# A nanobody against Turicimonas RNA 2',3'-cyclic phosphodiesterase

Our target was this sequence from a Turicimonas RNA 2',3'-cyclic phosphodiesterase: MESQPSNIMPSIRTFIAIPCPIEVQERLAKFGEEITEVNPKARLISPFNYHITLAYIGETDTTRVNEIKDLLSFKWEAESFWEINRLGAFSTHKIVYAAGPFSPAIEALGEKVRRLLRQNGFSFDDKPLRPHISLARKASVAPEISFEPIYMSIEKPELFQSGIKINNKLTYIKL

We began with this nanobody, numbered sequentially rather than by an antibody scheme: EVQLVESGGGVVQPGGSLRLSCVASRITVSDSYMAWYRQTPGNQRDWLATISTDGRLYYADSVKGRFTVSRDNAKNTVYLQMNSLRPEDTALYYCRDFFNSYWGQGTLVTVSS

The two are predicted to dock like this:
């Protein structure tokens, strides 16, 4: 049953991501000062918004949100960690991020989520997965610092709503 | 209930070859993200190789060029071909199904003269 009067149906912007645990948020947030020193106009991302995006769905029919959540109810054991060991920059998009080496767990979760979406008729931005945690916008230069690696538990992905402000702060809402 | 059964382990001399098999039941290996790991006593399991659902292959640097992962969909089996084996390859080798979060029981490979 495919209908074209989508102008009538309410929609929200959504994405699927691995949430960042609180202890990792606190460690990553400490890079804010170094980022601002080399990027004076940087807009730091609030630590409660840190995540690893697996699939950006974008405009989502609100009547299908529970269907997506059901797709994410699969069994997942958080048995591995991501070794976050570098800061990088997407200079053209002006994003400074944290990342680590190839993780078979993150790659597998991305593939699983994207297959589930595709098989169930959901569109998403199908660009190759580049796992990262965005730390700042309006920032083109990654600070050159060494730090002890931060080990992030690779938790089961969740569905988030984007484009929401709470107390005048952009906030990603777990649905 | 998913089951993964590894076989093909054994004793081999340095420079030798072995092929490990991982036979799956209650899942289709081409519909999952399948991987090989190994473990030595007192250490964590080390990732070695992965084959994705669409057949893309990934390898850890320590085994790249010597090990090859593949699968046979008709036999629902994932393989690890190990060439140019070294004493440091001695370990318990595990198959893993990422999509369903299962591990096999392991098969022992011993490389010694």
């Amino acid at each position: 049953m495919e209908s074209q009067p989508s102008n009538i149906m309410p929609s929200i912007r959504t994405f699927i991501a691995i949430p960042c645990p609180i202890e990792v948020q606190e460690r990553l947030a400490k890079f804010g000062e170094e980022i601002t020193e080399v990027n004076p106009k940087a807009r730091l991302i609030s630590p409660f918004n840190y995540h690893i995006t697996l699939a950006y769905i974008g405009e989502t029919d609100t009547t299908r949100v529970n269907e997506i959540k059901d797709l994410l109810s699969f069994k997942w054991e958080a048995e591995s960690f991501w070794e976050i060991n570098r800061l990088g920059a997407f200079s053209t998009h002006k994003i400074v991020y944290a990342a680590g080496p190839f993780s078979p767990a993150i790659e597998a979760l991305g593939e699983k989520v994207r297959r589930l979406l595709r098989q169930n008729g959901f569109s998403f931005d199908d660009k190759p997965l580049r796992p990262h945690i965005s730390l700042a916008r309006k920032a083109s230069v990654a600070p050159e610092i060494s730090f002890e690696p931060i080990y992030m538990s690779i938790e089961k992905p969740e569905l988030f709503q984007s484009g929401i402000k709470i107390n005048n702060k952009l906030t990603y809402i777990k649905l | 209930e998913v089951q993964l059964v590894e076989s093909g382990g054994g004793v081999v001399q340095p420079g030798g070859s072995l092929r490990l098999s991982c036979v799956a039941s209650r899942i289709t290996v081409s519909d999952s993200y399948m991987a090989w790991y190994r473990q030595t006593p007192g250490n964590q399991r080390d990732w070695l190789a992965t084959i994705s659902t669409d057949g893309r292959l990934y390898y850890a640097d320590s085994v790249k060029g010597r090990f090859t992962v593949s699968r046979d969909n008709a036999k629902n089996t994932v393989y690890l071909q190990m060439n140019s084996l070294r004493p440091e390859d001695t370990a318990l080798y595990y198959c893993r199904d990422f999509f369903n979060s299962y591990w096999g029981q392991g098969t022992l490979v011993t490389v010694s003269s």

The site lay along a target helix carrying Pro104, Ala105, Glu107, Ala108, Glu111, Lys112 and Arg115, with loop residues including Trp76, Glu79 and Phe102 alongside. Every structure and binding effect here is a computed prediction, not an experimental finding. A script chose the mutations, applying each set to the current lead, the best design up to that point.

## The helix face and its neighboring loops

In the Y33K and T53S design, predicted recognition of the target was far poorer than in the starting nanobody. The binder's Tyr33, in CDR1, had rested against the target's Glu107, Ala108 and Glu111, while Thr53, in CDR2, hydrogen-bonded to Glu111. The mutant could not be placed reliably. Lysine might seem suited to those glutamates, but it probably replaced a ring's broad surface poorly.

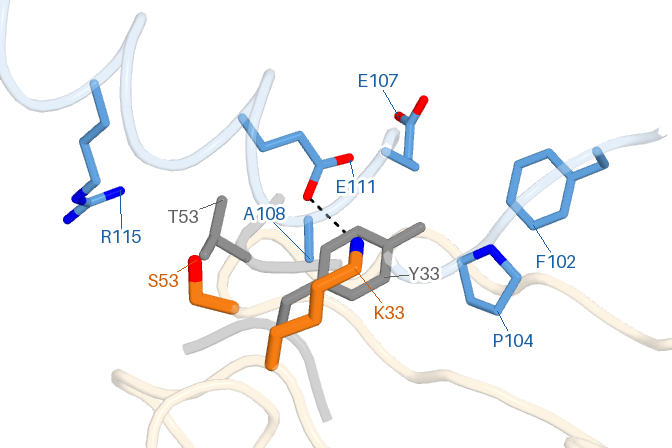
Y33K and T53S near the target's Glu107, Ala108 and Glu111, with old side chains gray, new ones orange and target residues blue. Throughout, dashed lines are the polar contacts of just the one model drawn; only those that persist from model to model count as bonds in the text.

With R96T and F99W in CDR3, the modelled bond with the target was weaker. Thr96 gave up arginine's salt bridge to the target's Glu79. Trp99 kept phenylalanine's contacts and added a hydrogen bond to the target's Ala108 backbone. Elsewhere, the binder's Tyr33 gained a hydrogen bond to Glu107, but Asp31 lost its salt bridge to Arg115, and Thr53 its bonds to Glu111. The losses apparently outweighed the gains.

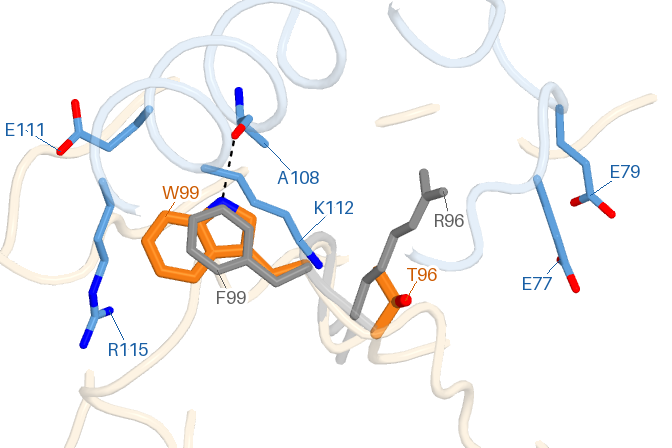
R96T and F99W with the target's Glu79, Ala108, Lys112 and Arg115.

When Y33F and F98L were introduced, predicted binding improved, and this became the current lead. Phe33 touched the same target residues as tyrosine, so the hydroxyl looked dispensable. Leu98, in CDR3, stayed against the target's Pro104 and Ala108 while letting go of Trp76 and Ala105. Both side chains suit a nonpolar patch, although the contacts alone did not explain the gain.

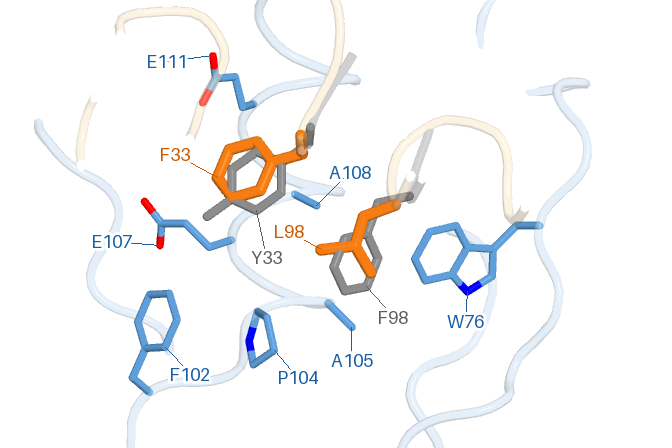
Y33F and F98L around the target's Trp76, Pro104, Ala108 and Glu111.

Following R56G and F99Y, the nanobody was expected to bind far less tightly. In the current lead, Arg56 of CDR2 formed salt bridges with the target's Glu107 and Glu111; glycine made no lasting contact. Tyr99 hydrogen-bonded to Glu111 but left Arg115, as did the binder's Asp31 and Thr53. Removing a positive charge beside the glutamates plausibly contributed.

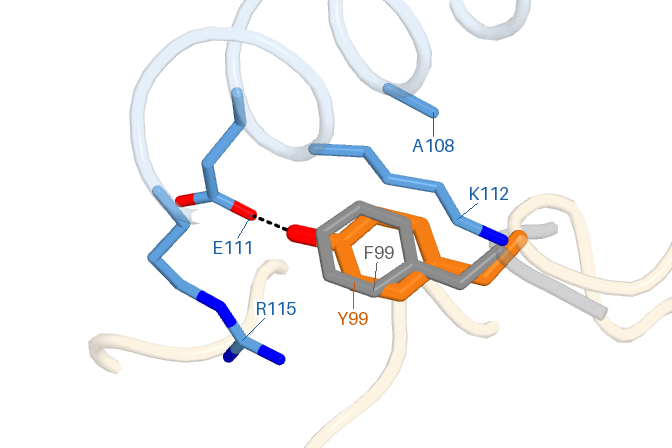
F99Y beside the target's Ala108, Glu111, Lys112 and Arg115.

In the F33I and N100T design, computed recognition was far poorer, with no dependable binding arrangement. The binder's Asn100, in CDR3, had only grazed the target's Lys112, whereas Phe33 lay across the helix. That made the exchange of a flat ring for branched isoleucine the likelier culprit.

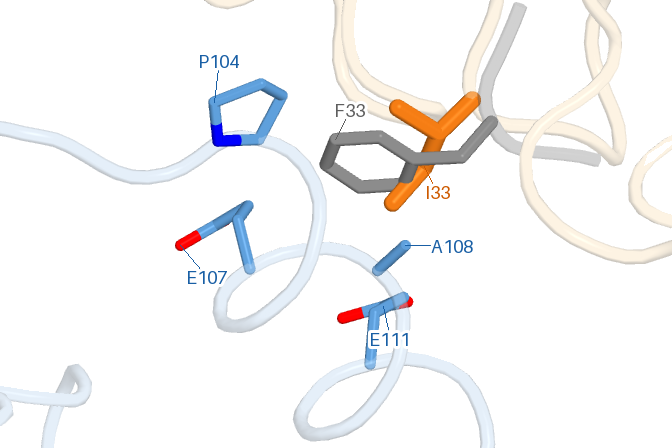
F33I against the target's Pro104, Glu107, Ala108 and Glu111.

With F99Y and N100D, the predicted bond was far weaker, and the complex was again unresolved. The binder's Phe99 had nestled among the target's Ala108, Glu111, Lys112 and Arg115. Aspartate near Lys112 sounds attractive, yet both designs containing Tyr99 fared badly. Its hydroxyl may fit poorly, though it was never tested alone.

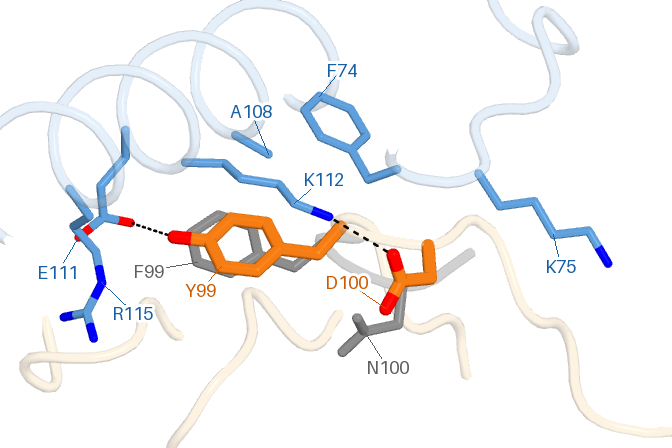
F99Y and N100D with the target's Lys75, Ala108, Lys112 and Arg115.

## CDR2 and the charged side chains around Glu111

When T53S and D54Y were introduced, modelled binding improved, and both were carried forward. The binder's Asp54 had sat close to the target's Glu111, negative against negative. Tyr54 instead leaned on Glu111 and Arg115 and hydrogen-bonded to Arg118. Ser53 kept threonine's bonds to Glu111 and added one to Arg115, while the binder's Ser52 also bonded to Glu111. Relieving the repulsion may have helped the loop settle.

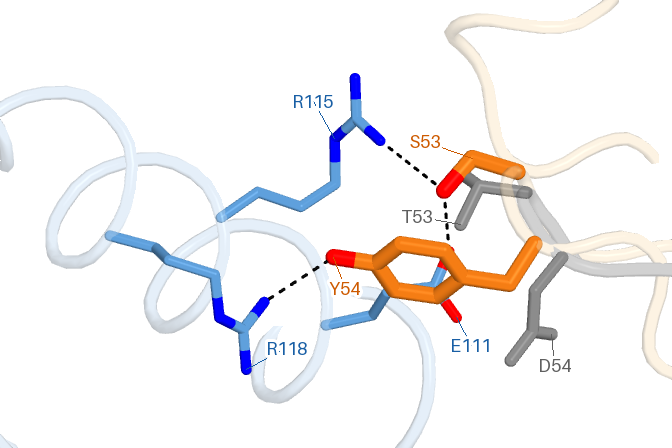
T53S and D54Y beside the target's Glu111, Arg115 and Arg118.

Following Y54D and R96D, the nanobody was predicted to bind far less tightly. No trustworthy complex emerged, but the chemistry suggested why. Asp54 gave up tyrosine's contacts and restored a negative charge near the target's Glu111, while Asp96 put another where arginine had paired with Glu79.

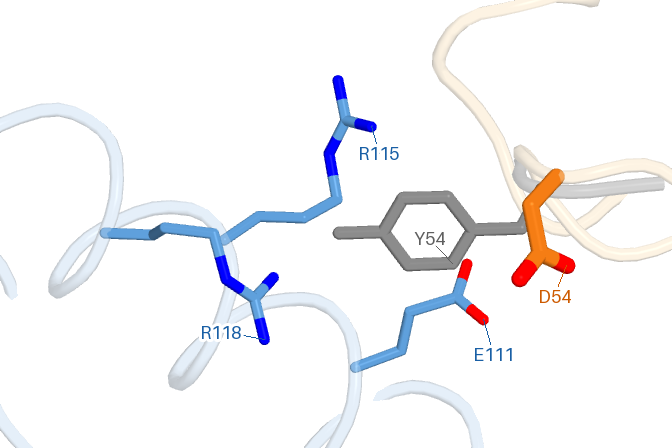
Y54D, laid onto the earlier design's pose, near the target's Glu111, Arg115 and Arg118.

In the S53H and S101G design, predicted recognition was far poorer, and the nanobody's position was uncertain. Its Ser53 had bonded to the target's Glu111 and Arg115, and histidine may have been too bulky there. Ser101, in CDR3, had merely brushed the target's Lys75, Trp76 and Glu77, although glycine could have loosened that binder loop.

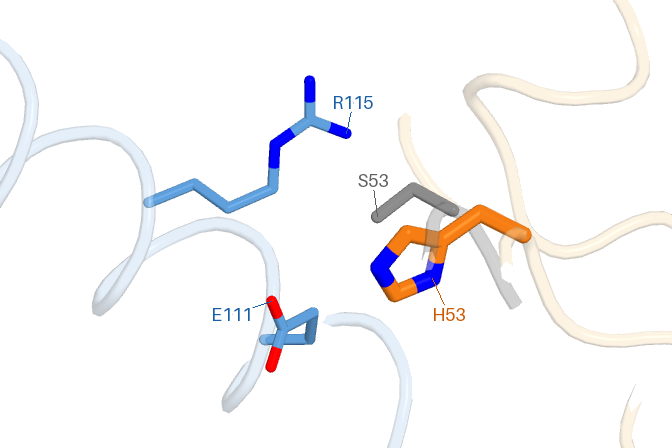
S53H near the target's Glu111 and Arg115.

With Y54I and Y58P in CDR2, the computed bond was stronger, making this the current lead. Ile54 kept only the contact with the target's Glu111. Pro58 stayed against Phe102 but lost tyrosine's contact and hydrogen bond with Glu107. Elsewhere, the binder's Phe33 reached Pro104, Arg56 gained a salt bridge to Glu111, and Asp31 settled against Arg115 as Ser53 and Phe99 left it. Smaller side chains may have allowed a better overall seating.

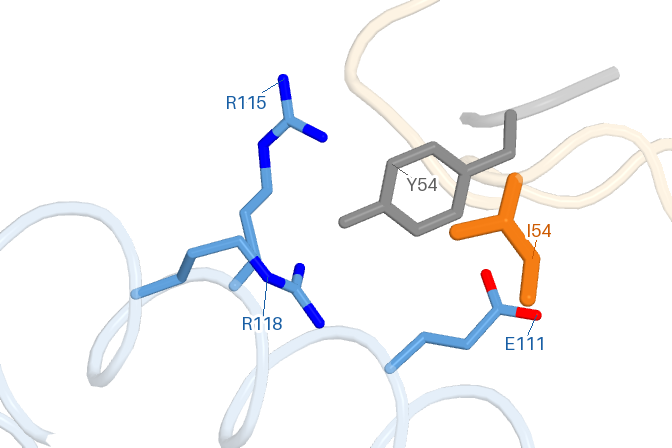
Y54I beside the target's Glu111, Arg115 and Arg118.

When R56I and R96Y were introduced, predicted binding declined. Ile56 made no consistent contact where arginine had bridged the target's Glu107 and Glu111, and Tyr96 only skimmed Glu79. Neutral side chains cannot form those salt bridges, which probably explains the decline.

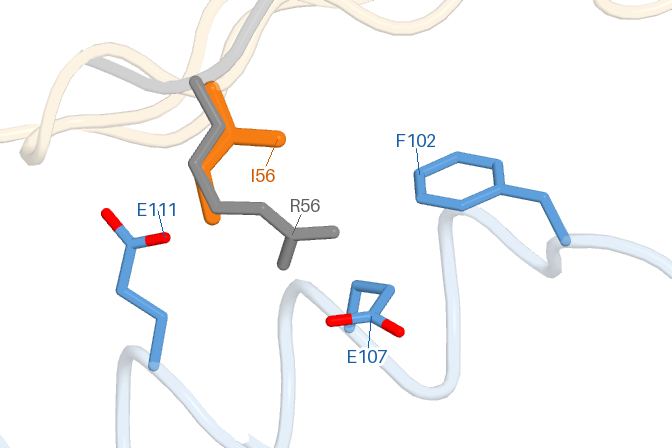
R56I near the target's Phe102, Glu107 and Glu111.

Following D31E and I54F, the nanobody was expected to bind less tightly. Glu31, in CDR1, preserved aspartate's salt bridge to the target's Arg115. Phe54 still touched Glu111 and added a backbone hydrogen bond to it. Both side chains were larger, but the contacts offered no clear explanation.

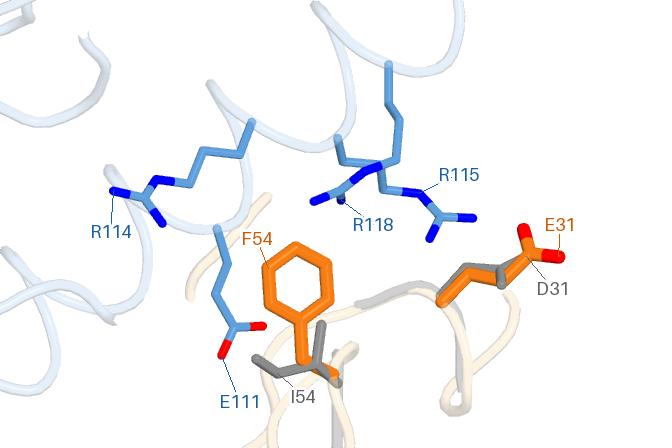
D31E and I54F with the target's Glu111, Arg114, Arg115 and Arg118.

## Along the helix from Pro104 to Glu111

In the F33L and R56Y design, modelled recognition was far poorer, with no credible placement on the target. The binder gave up both the ring spanning the target's Pro104 to Glu111 and the charge paired with Glu107 and Glu111. Either loss could have been responsible.

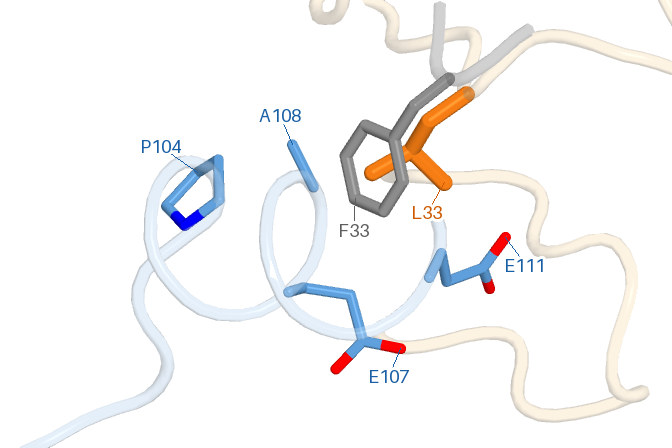
F33L against the target's Pro104, Glu107, Ala108 and Glu111.

With S53P and L98S, the predicted bond was far weaker, and no reliable complex formed in the model. Proline lacks both the hydroxyl and the backbone NH that let the binder's Ser53 donate hydrogen bonds, here to the target's Glu111. Small, polar Ser98 would also cover the target's Pro104 and Ala108 less well than leucine.

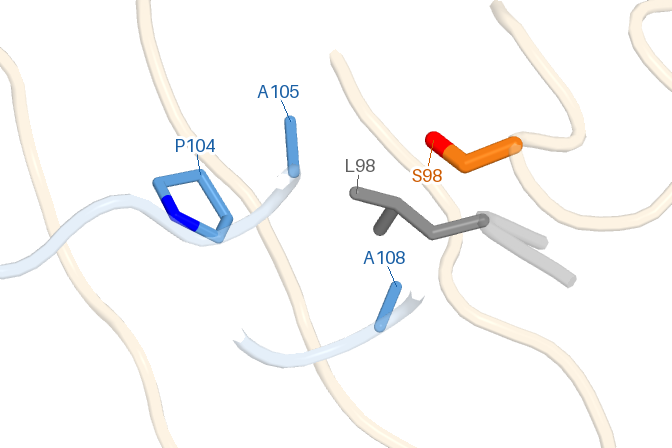
L98S beside the target's Pro104, Ala105 and Ala108.

When S53T and P58Y restored those starting residues, computed binding declined. Thr53 touched the target's Arg115 and still hydrogen-bonded to Glu111, but lost the backbone bond. Tyr58 recovered its hydrogen bond to Glu107. Meanwhile the binder's Ser52 lost its bond to Glu111, Phe33 left Pro104, and Asp31 lay less closely against Arg115. The larger residues seemed to cost their neighbors contacts.

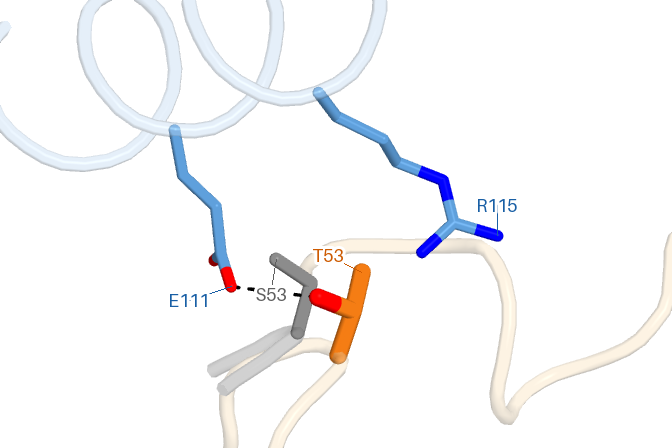
S53T near the target's Glu111 and Arg115.

Following F33A and L98M, the nanobody was predicted to bind far less tightly. Met98 kept leucine's contacts with the target's Pro104 and Ala108, but Ala33 scarcely reached the helix. The binder's Ile54 and Arg56 also lost their hold on Glu111. The missing ring was the more likely cause.

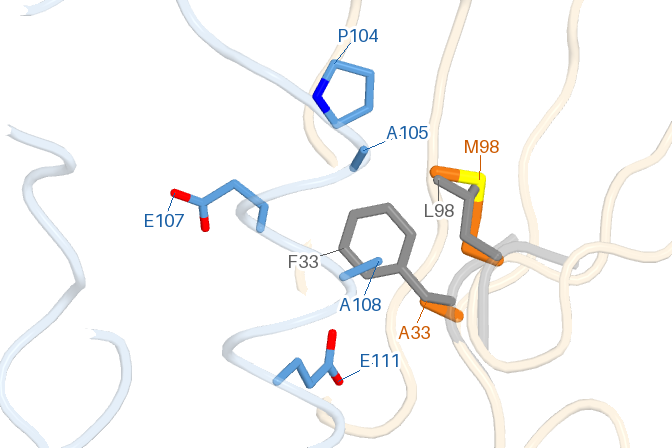
F33A and L98M against the target's Pro104, Glu107, Ala108 and Glu111.

## What this surface asks of a binder

The best design overall emerged with Y54I and Y58P, and carried Y33F, T53S, D54I, Y58P and F98L relative to the start. Its interface was modelled with confidence, and its predicted binding was far better than the starting nanobody's.

Here is its sequence: EVQLVESGGGVVQPGGSLRLSCVASRITVSDSFMAWYRQTPGNQRDWLATISSIGRLPYADSVKGRFTVSRDNAKNTVYLQMNSLRPEDTALYYCRDLFNSYWGQGTLVTVSS

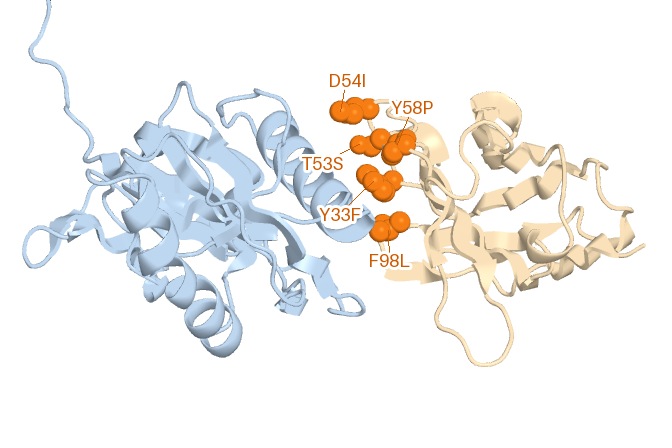
The final complex, with the target pale blue, the binder pale orange and side chains that differ from the start as orange spheres.

Because mutations came in pairs, preferences at single positions remain inferences. The predictions favor nonpolar cover for the helix face: an aromatic ring at binder position 33, leucine at 98 over the target's Pro104 and Ala108, and phenylalanine at 99 against Ala108 and Lys112. The binder's Trp47 and Pro58 cover the target's Phe102.

Around that patch, they favor complementary charges: the binder's Arg56 with Glu107 and Glu111, Asp31 with Arg115, and Arg96 with Glu79, which also accepts a hydrogen bond from the binder's Trp103. The target's Glu111 is best met by small hydrogen-bond donors at binder positions 52 and 53, with uncharged isoleucine at 54.

They argue against losing the ring at 33, removing either arginine, placing tyrosine or tryptophan at 99, putting histidine or proline at 53, or facing the target's glutamates with negative charge. An added hydrogen bond did not by itself signal a better design, since it could come with losses elsewhere.